# Mutating a nanobody against a Cupriavidus YciI family protein

An aspartate on a helix of the target, a YciI family protein from Cupriavidus, formed a salt bridge with the starting nanobody (VHH) at an otherwise largely aromatic interface. All structures and outcomes described here were computed, not measured.

Target sequence, possibly a single domain: MLCIVFCCDREGSTELRKELQAVHRSYLSDWTDRICFSGPQQDQLGNAFVGSVFILNVVDYQQAVDFIQNEPYNAAGVFASVTIRRLSKGRFNPDLFDTVK

Starting nanobody: QVQLQESGGGLVQAGGSLRLSCAASGNISSFYALGWYRQAPGKEREFVAGIYGRSYADYADSVKGRFTISRDNAKNTVYLQMNSLKPEDTAVYYCAVSKRFVYRRADAYDYWGQGTQVTVSS

Predicted structure:
């Protein structure tokens, strides 16, 4: 099943996010076989990170909950909000990812 | 319930080495965060080292490059290899475990050991 985990940063969390980046990447490597896509969210101009998004292929909704509960940014209070939604399959064009400037 | 017992402390000369062990009564593979903390007389308990998830090792700046945290899940044991010891490393050392990620917050760990004294003489 596909789930989106949509996370918005708490105001003033920039330094904590930078401090936790290495352990966050290590956490994601433990989930490599279940992450379809992830990326930091940016402001409109691309100047600052303001959140994170994860698209997971998980066995059930609870596994998406388990993922974010132990995720280092969330566990340390970087996120002000976390939203989980189940997705159905739609359009997917991975070749476009490589053309992002 | 999990019980933790530290061992391997003692008196050592500056520049020496010690290896601390923390034996668990339960299965440490069920814990996400495994950590070592220390407390010197008159000071707050401070973070020393942690293992999170499979293999991510985190160290306080004061010990980085000198200390190595590891674990042996088959023996239910967490280790702290301490090299190039300094008098400033003198403290009671505690191991701790948590089911959740705990970023250097002692008050968020689920279970604690009794502590082992490390004394580094000049």
């Amino acid at each position: 099943m596909l789930c989106i985990v949509f996370c918005c940063d708490r105001e003033g969390s920039t330094e904590l996010r930078k401090e936790l980046q290495a352990v966050h990447r290590s956490y994601l490597s433990d989930w490599t076989d279940r992450i379809c896509f992830s990326g930091p969210q940016q402001d409109q101009l691309g100047n600052a990170f303001v959140g994170s998004v994860f698209i997971l292929n998980v066995v059930d909704y609870q596994q998406a909950v388990d993922f974010i509960q132990n995720e280092p940014y969330n566990a340390a209070g970087v996120f002000a909000s976390v939203t989980i939604r189940r997705l159905s399959k739609g359009r997917f064009n991975p070749d476009l990812f490589d053309t992002v400037k | 319930q999990v019980q933790l017992q530290e061992s391997g402390g003692g008196l050592v000369q500056a520049g020496g080495s010690l290896r601390l062990s923390c034996a668990a009564s339960g299965n440490i593979s069920s814990f996400y965060a495994l950590g070592w903390y220390r407390q010197a007389p008159g000071k707050e308990r401070e973070f020393v080292a942690g293992i999170y998830g499979r293999s991510y090792a985190d160290y306080a700046d004061s010990v980085k490059g000198r200390f190595t945290i590891s674990r042996d899940n088959a023996k239910n044991t967490v280790y702290l290899q301490m090299n190039s010891l300094k008098p400033e490393d003198t403290a009671v050392y505690y191991c701790a475990v948590s089911k959740r990620f705990v970023y250097r917050r002692a008050d968020a760990y689920d279970y604690w050991g009794q502590g082992t004294q490390v004394t580094v003489s000049s």

Residues are numbered sequentially along each chain, without an antibody numbering scheme. That aspartate, Asp30, lay on a mostly helical surface formed by target residues between Glu19 and Arg34 and between Gln69 and Ala76. Every mutation was in the nanobody, and each variant was built on and compared with the current lead, initially the starting design. Its mutations were kept only if it became the new lead.

## Phe101→Leu and Tyr103→Trp

In CDR3, Phe101 lay against the target's Leu20, Val23, Pro72 and Ala75, while Tyr103 touched Leu20 and hydrogen-bonded to Glu19. The modelled interface deteriorated, and no reliable pose emerged. Leucine's shorter reach or the loss of the tyrosine hydroxyl could have been responsible.

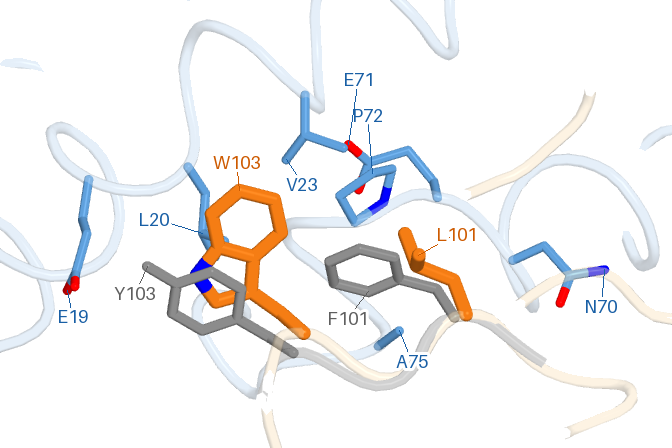
Phe101→Leu and Tyr103→Trp overlaid on the earlier pose near Glu19, Leu20 and Pro72, with old side chains gray, new ones orange and target residues blue. Here and below, any dashes link polar atoms that lie close in one sampled model; the description keeps to bonds found in a majority of the models.

## Tyr56→Val and Tyr103→Arg

Tyr56 in CDR2 covered the target's Ala22, Val23 and Ser26, and Tyr103 met Glu19 and Leu20. The variant was expected to be a weaker binder and could not be placed confidently. Arginine might in principle pair with Glu19, but removing both rings probably sacrificed too much packing.

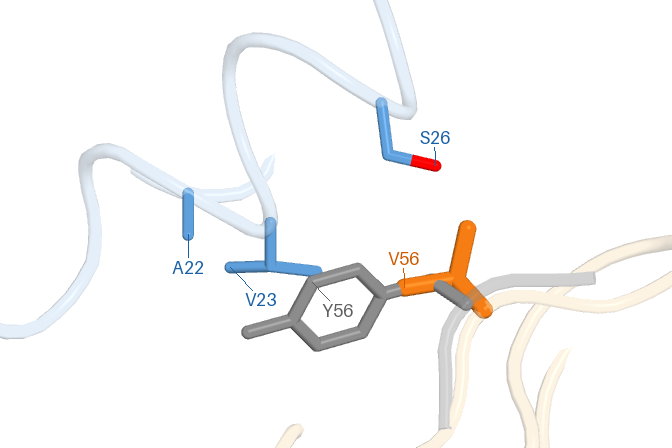
Tyr56→Val overlaid on the earlier pose beside Ala22, Val23 and Ser26.

## Gly53→Ala and Phe101→Thr

Gly53 in CDR2 grazed the target's Asp30, and Phe101 occupied the nonpolar patch around Pro72. A predicted loss followed, with the pose uncertain. Small, polar threonine may have covered that patch poorly, or the alanine methyl may have strained CDR2.

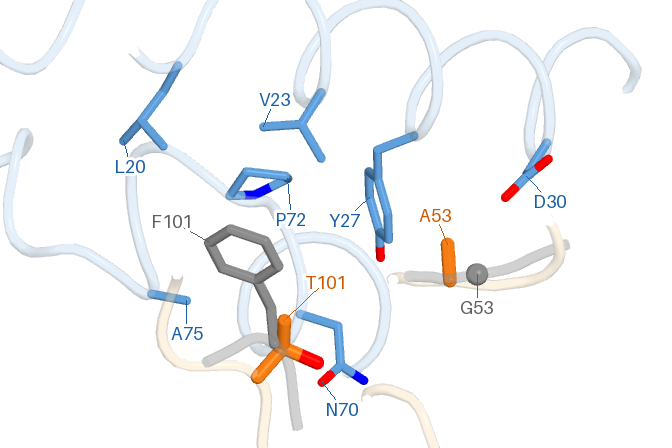
Gly53→Ala and Phe101→Thr overlaid on the earlier pose near Asp30, Val23 and Pro72.

## Tyr52→Phe and Ser55→Asp

In CDR2, Tyr52 rested on the target's Val23, whereas Ser55 had no consistent partner. The modelled interface improved, and this variant became the current lead.

Phe52 only brushed Val23, and Asp55 made no lasting contact. Elsewhere, the nanobody's Tyr32 reached the target's Asn70, and Arg54 hydrogen-bonded to the Asp30 backbone. Phe101 left Leu20 but gained a backbone hydrogen bond to Asn70. The benefit therefore seemed indirect and could not be assigned to either mutation.

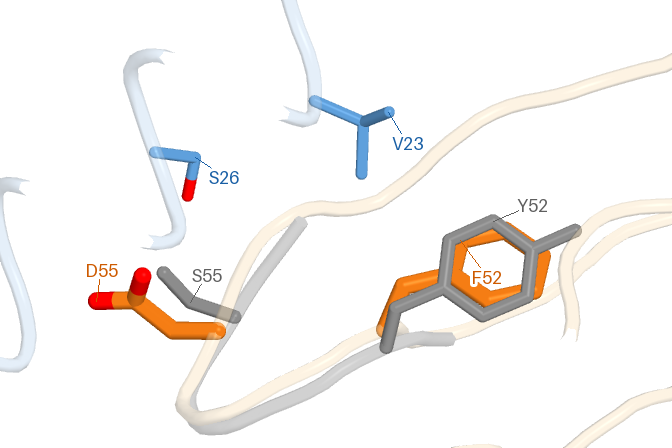
Tyr52→Phe and Ser55→Asp with the target's Val23 and Ser26.

## Tyr56→Thr and Phe101→Met

Tyr56 spanned the target's Ala22, Val23 and Ser26, while Phe101 now met Val23, Asn70, Pro72 and Ala75. The predicted loss was large, and the binding geometry was unresolved. Threonine may have been too small to cover the helix, although this pair alone could not separate the two effects.

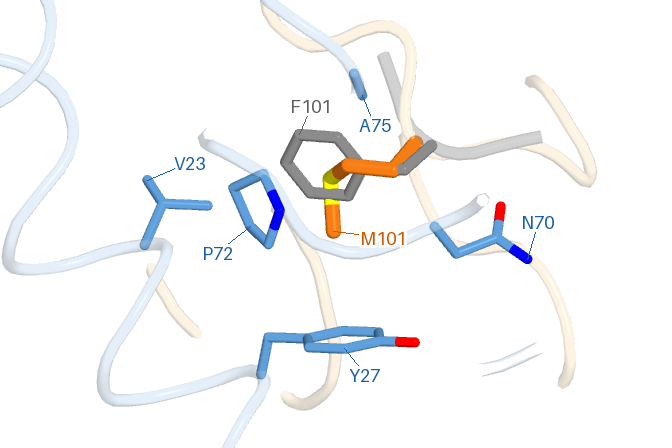
Phe101→Met among the target's Val23, Asn70, Pro72 and Ala75.

## Arg54→Tyr and Tyr56→Asn

Arg54 in CDR2 hydrogen-bonded to the target's Asp30, close to the like-charged Arg34, and Tyr56 lay over Val23. The modelled interface deteriorated sharply, leaving no dependable pose. Any relief of repulsion was perhaps outweighed by losing the positive charge beside Asp30 or the ring at 56.

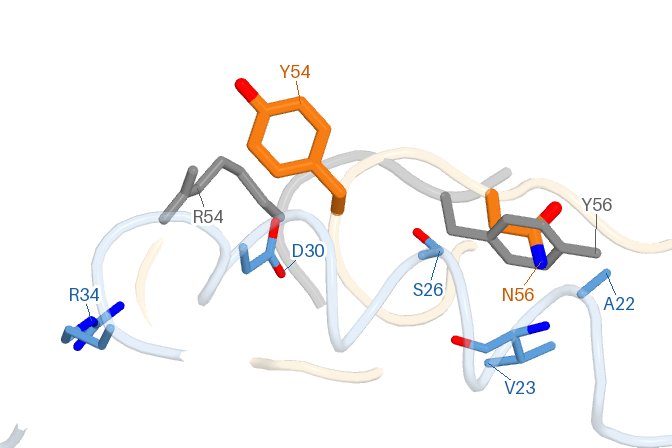
Arg54→Tyr and Tyr56→Asn near the target's Asp30, Arg34 and Val23.

## Arg100→Tyr and Phe101→Thr

Arg100 in CDR3 skimmed the target's Gln69 and Asn70, and Phe101 sat against Pro72 and its neighbours. A much weaker binder was expected, with no convincing placement. Threonine at 101 had again accompanied a loss, suggesting a need for more nonpolar surface there.

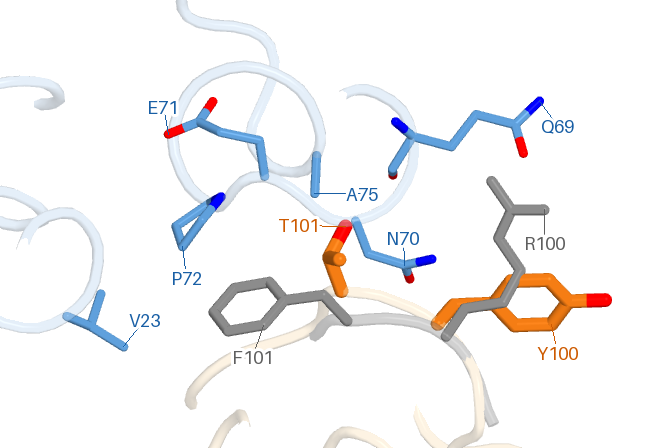
Arg100→Tyr and Phe101→Thr overlaid on the earlier pose near Gln69, Asn70 and Pro72.

## Tyr56→Phe and Phe101→Met

Tyr56 contacted the target's Ala22, Val23 and Ser26, and Phe101 contacted Val23, Asn70, Pro72 and Ala75. A large predicted gain made this variant the current lead.

Phe56 kept all three partners. Met101 packed against Asn70, Pro72 and Ala75 and preserved the backbone hydrogen bond to Asn70. The nanobody's Arg100 and Arg105 gained hydrogen bonds to the target's Gln69 and the Ala75 backbone, respectively, perhaps because flexible methionine let CDR3 settle closer.

This variant differed from the Thr56/Met101 variant only at 56, so phenylalanine was strongly favored over threonine there, probably for its broad ring. How the gain over the previous lead divided between the two mutations remained unknown.

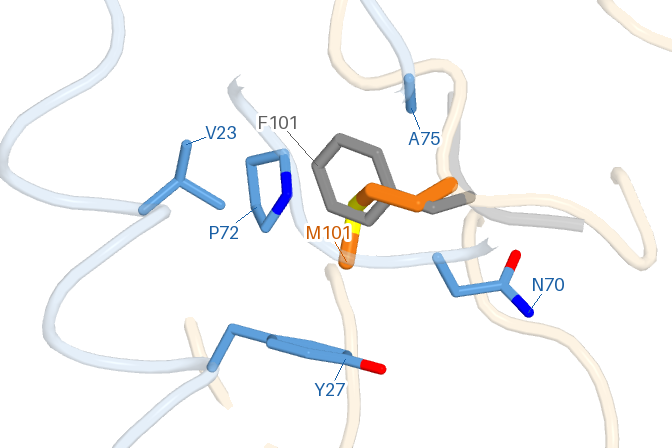
Phe101→Met beside the target's Asn70, Pro72 and Ala75.

## Tyr32→Val and Arg54→Asn

Tyr32 in CDR1 packed against the target's Tyr27 and Asn70, while Arg54 engaged Asp30. The modelled interface deteriorated greatly, and the pose became unreliable. Both replacements were shorter and may have failed to reach these partners.

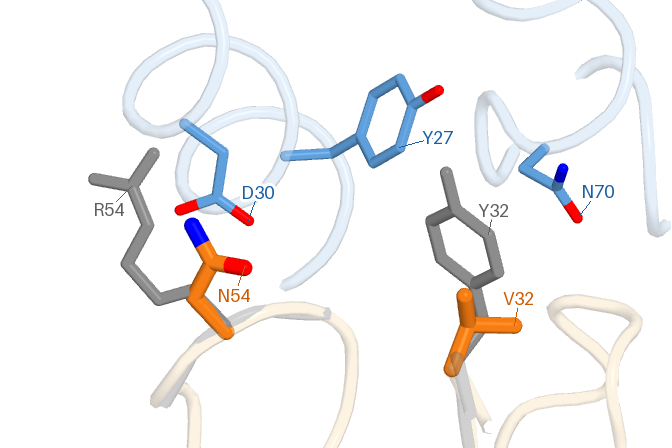
Tyr32→Val and Arg54→Asn overlaid on the earlier pose near Tyr27, Asn70 and Asp30.

## Gly53→Ser and Phe56→Leu

Gly53 made glancing contact with the target's Asp30, and Phe56 covered Ala22, Val23 and Ser26. The result was a large predicted loss without a trustworthy pose. Branched leucine may not have reproduced the flat ring, or serine may have restricted the loop.

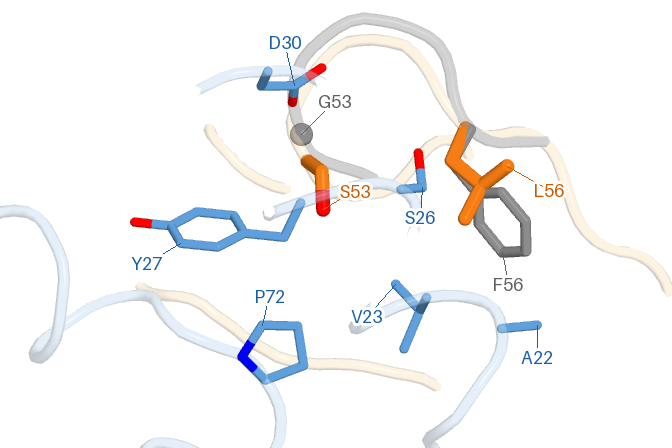
Gly53→Ser and Phe56→Leu overlaid on the earlier pose near Asp30, Ala22 and Val23.

## Tyr32→Trp and Arg100→Lys

Tyr32 met the target's Tyr27 and Asn70, and Arg100 hydrogen-bonded to Gln69. Although aromaticity and charge were conserved, the variant was expected to bind far more weakly and had no well-defined pose. Tryptophan may have been too bulky, or lysine a poor substitute for arginine's hydrogen bonding.

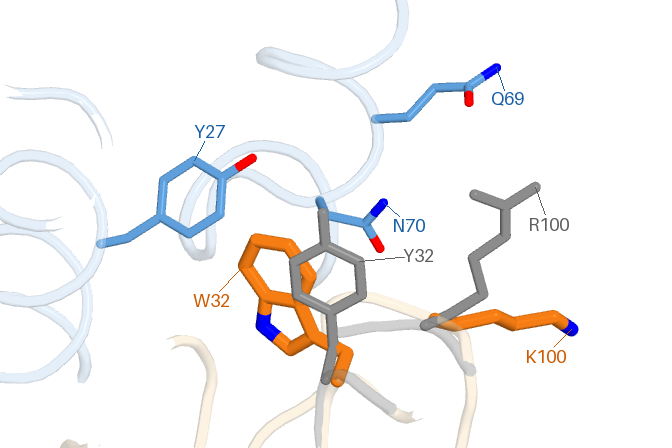
Tyr32→Trp and Arg100→Lys overlaid on the earlier pose near Tyr27, Gln69 and Asn70.

## Tyr32→Gln and Met101→Leu

Tyr32 and Met101 shared the target's Asn70, with the former also touching Tyr27 and the latter Pro72 and Ala75. The modelled interface deteriorated severely, and placement was uncertain. Glutamine removed the ring beside Tyr27, while leucine may have fitted less readily than unbranched methionine.

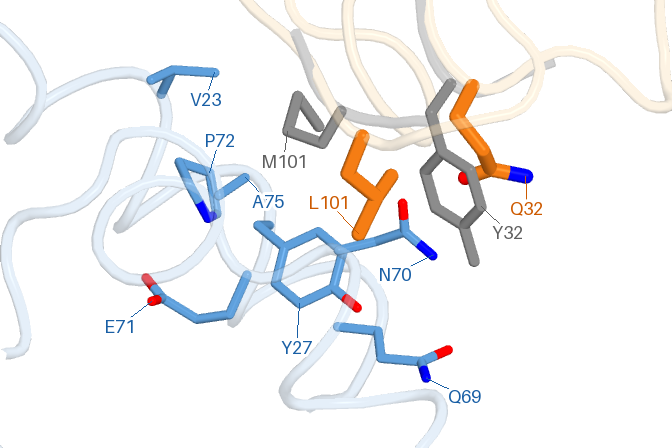
Tyr32→Gln and Met101→Leu overlaid on the earlier pose near Tyr27, Asn70 and Pro72.

## Ala33→Ser and Asp110→Gln

Neither Ala33 in CDR1 nor Asp110 in CDR3 touched the target consistently. The variant was expected to be a stronger binder and became the current lead. Ser33 and Gln110 also lacked stable target partners, so the contacts did not explain the gain.

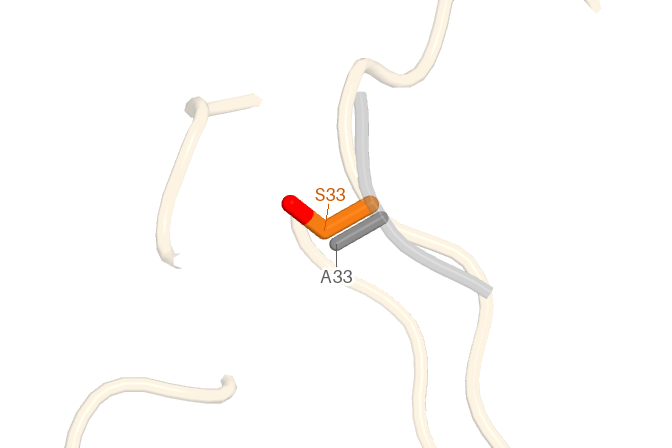
Ala33→Ser, with no target residue near enough to be drawn.

## Tyr32→Arg and Met101→Val

Tyr32 lay against the target's Tyr27 and Asn70, and Met101 now touched Val23 as well as Asn70, Pro72 and Ala75. A large loss was predicted, with no credible pose. Arginine introduced charge where a ring had packed, and valine was probably too short to span methionine's partners.

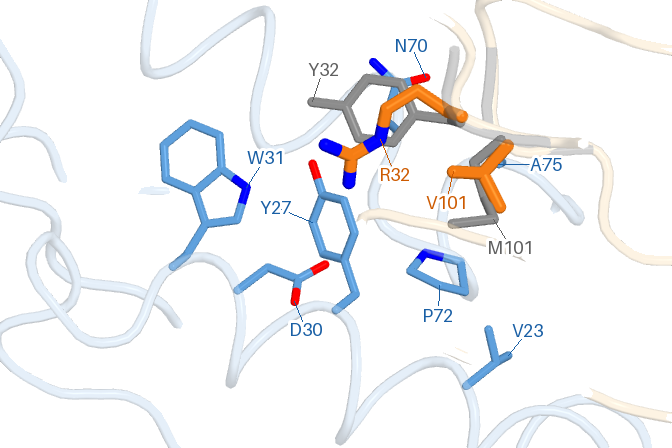
Tyr32→Arg and Met101→Val overlaid on the earlier pose near Tyr27, Val23 and Pro72.

## Gly53→Tyr and Arg100→Leu

Gly53 lightly touched the target's Asp30, and in this lead Arg100 only skimmed Gln69 and Asn70. The modelled interface deteriorated substantially.

The pose shifted, with Tyr53 packing against the target's Tyr27 and hydrogen-bonding to Asp30, while Leu100 grazed Asn70. The nanobody's Tyr103 reached Ala76, but Tyr32 lost Tyr27, and Arg54 lost its packing and its own backbone's hydrogen bond to Asp30. The new ring apparently displaced established contacts with the very residues it reached.

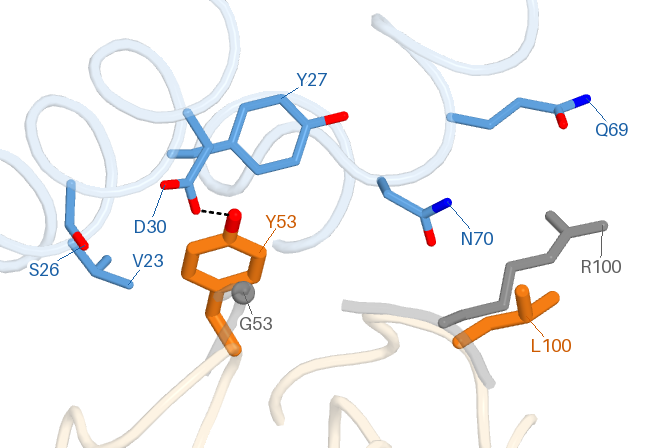
Gly53→Tyr and Arg100→Leu with the target's Tyr27, Asp30 and Asn70.

## Tyr32→Thr and Arg54→His

Tyr32 bridged the target's Tyr27 and Asn70, and Arg54 held Asp30. A far weaker binder was expected, and its orientation was unresolved. Threonine offered less packing surface, and histidine, shorter and mostly neutral, was probably a poorer partner for aspartate.

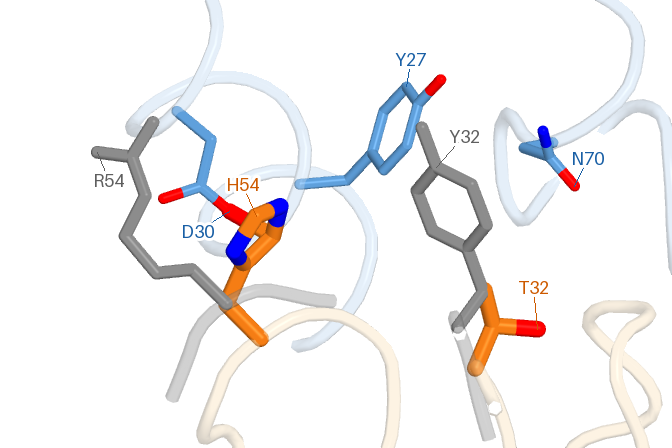
Tyr32→Thr and Arg54→His near the target's Tyr27, Asn70 and Asp30.

## Arg54→Asn and Phe56→Leu

Arg54 and Phe56 gripped one target helix, at Asp30 and at Ala22, Val23 and Ser26, respectively. The predicted loss was again large, without a secure pose. Both mutations had appeared in earlier losses, and together they plausibly loosened CDR2's hold on this helix.

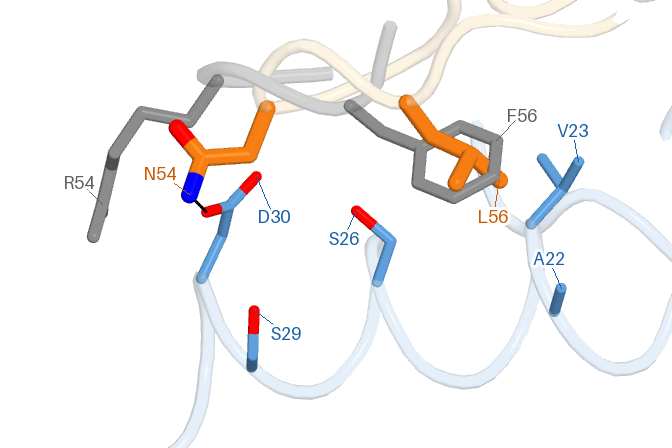
Arg54→Asn and Phe56→Leu beside the target's Asp30, Ser26 and Val23.

## Tyr32→Leu and Tyr103→Ile

Tyr32 contacted the target's Tyr27 and Asn70, while Tyr103 by now rested on Leu20 and Val23. The modelled interface deteriorated markedly. Leu32 retained only Asn70, Ile103 moved to Pro72, and the nanobody's Met101 picked up Tyr27. The smaller side chains seemed unable to cover the surfaces the rings had reached.

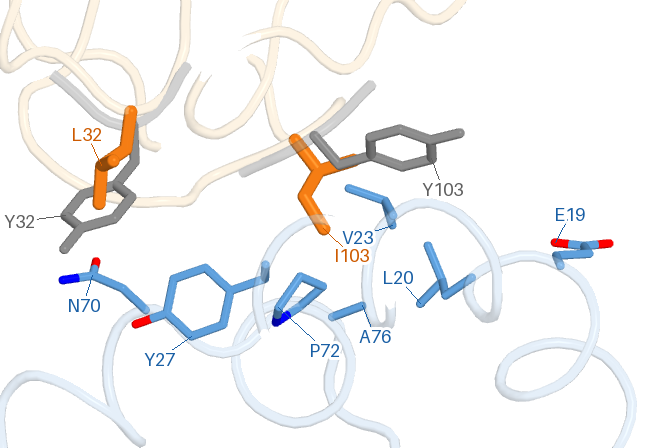
Tyr32→Leu and Tyr103→Ile with the target's Tyr27, Asn70, Leu20 and Pro72.

## Arg100→Lys and Met101→Gln

Arg100 brushed the target's Gln69 and Asn70, and Met101 packed against Val23, Asn70, Pro72 and Ala75. The variant was expected to be a much weaker binder and could not be positioned reliably. Glutamine resembles methionine in length, but its polar amide probably suited this largely nonpolar patch poorly; lysine may also have contributed.

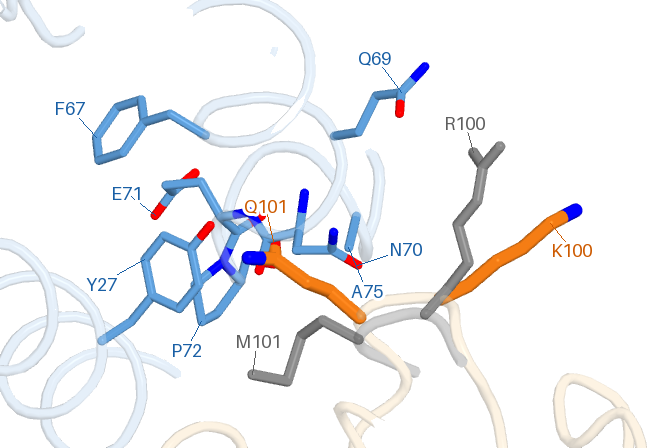
Arg100→Lys and Met101→Gln overlaid on the earlier pose near Gln69, Asn70 and Pro72.

## The final design and the target's preferences

The best design carried Ala33→Ser, Tyr52→Phe, Ser55→Asp, Tyr56→Phe, Phe101→Met and Asp110→Gln. Its interface was confidently modelled, and it was expected to be a much stronger binder than the starting nanobody.

Final nanobody: QVQLQESGGGLVQAGGSLRLSCAASGNISSFYSLGWYRQAPGKEREFVAGIFGRDFADYADSVKGRFTISRDNAKNTVYLQMNSLKPEDTAVYYCAVSKRMVYRRADAYQYWGQGTQVTVSS

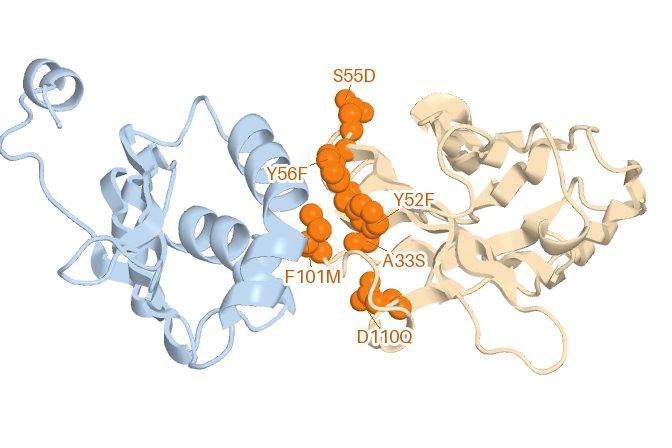
The final complex, with the target pale blue, the nanobody pale orange and side chains that differ from the start shown as orange spheres.

The predictions favored rings against the target's helical face: nanobody Tyr32 on Tyr27 and Asn70, Phe56 on Ala22, Val23 and Ser26, and Tyr103 on Leu20 and Val23. At 101 they favored a long nonpolar side chain, methionine in the best design, covering Val23, Pro72 and Ala75 while its backbone hydrogen-bonded to Asn70. The nanobody's Arg54 and Arg105 supplied polar contacts with the target's Asp30 and the Ala75 backbone, respectively.

Because mutations came in pairs, most individual preferences remained inferences. Taken together, the predictions favored keeping Tyr32, Gly53, Arg54, Arg100 and Tyr103 in the nanobody, and avoiding non-aromatic residues at 56 and short, branched or polar residues at 101.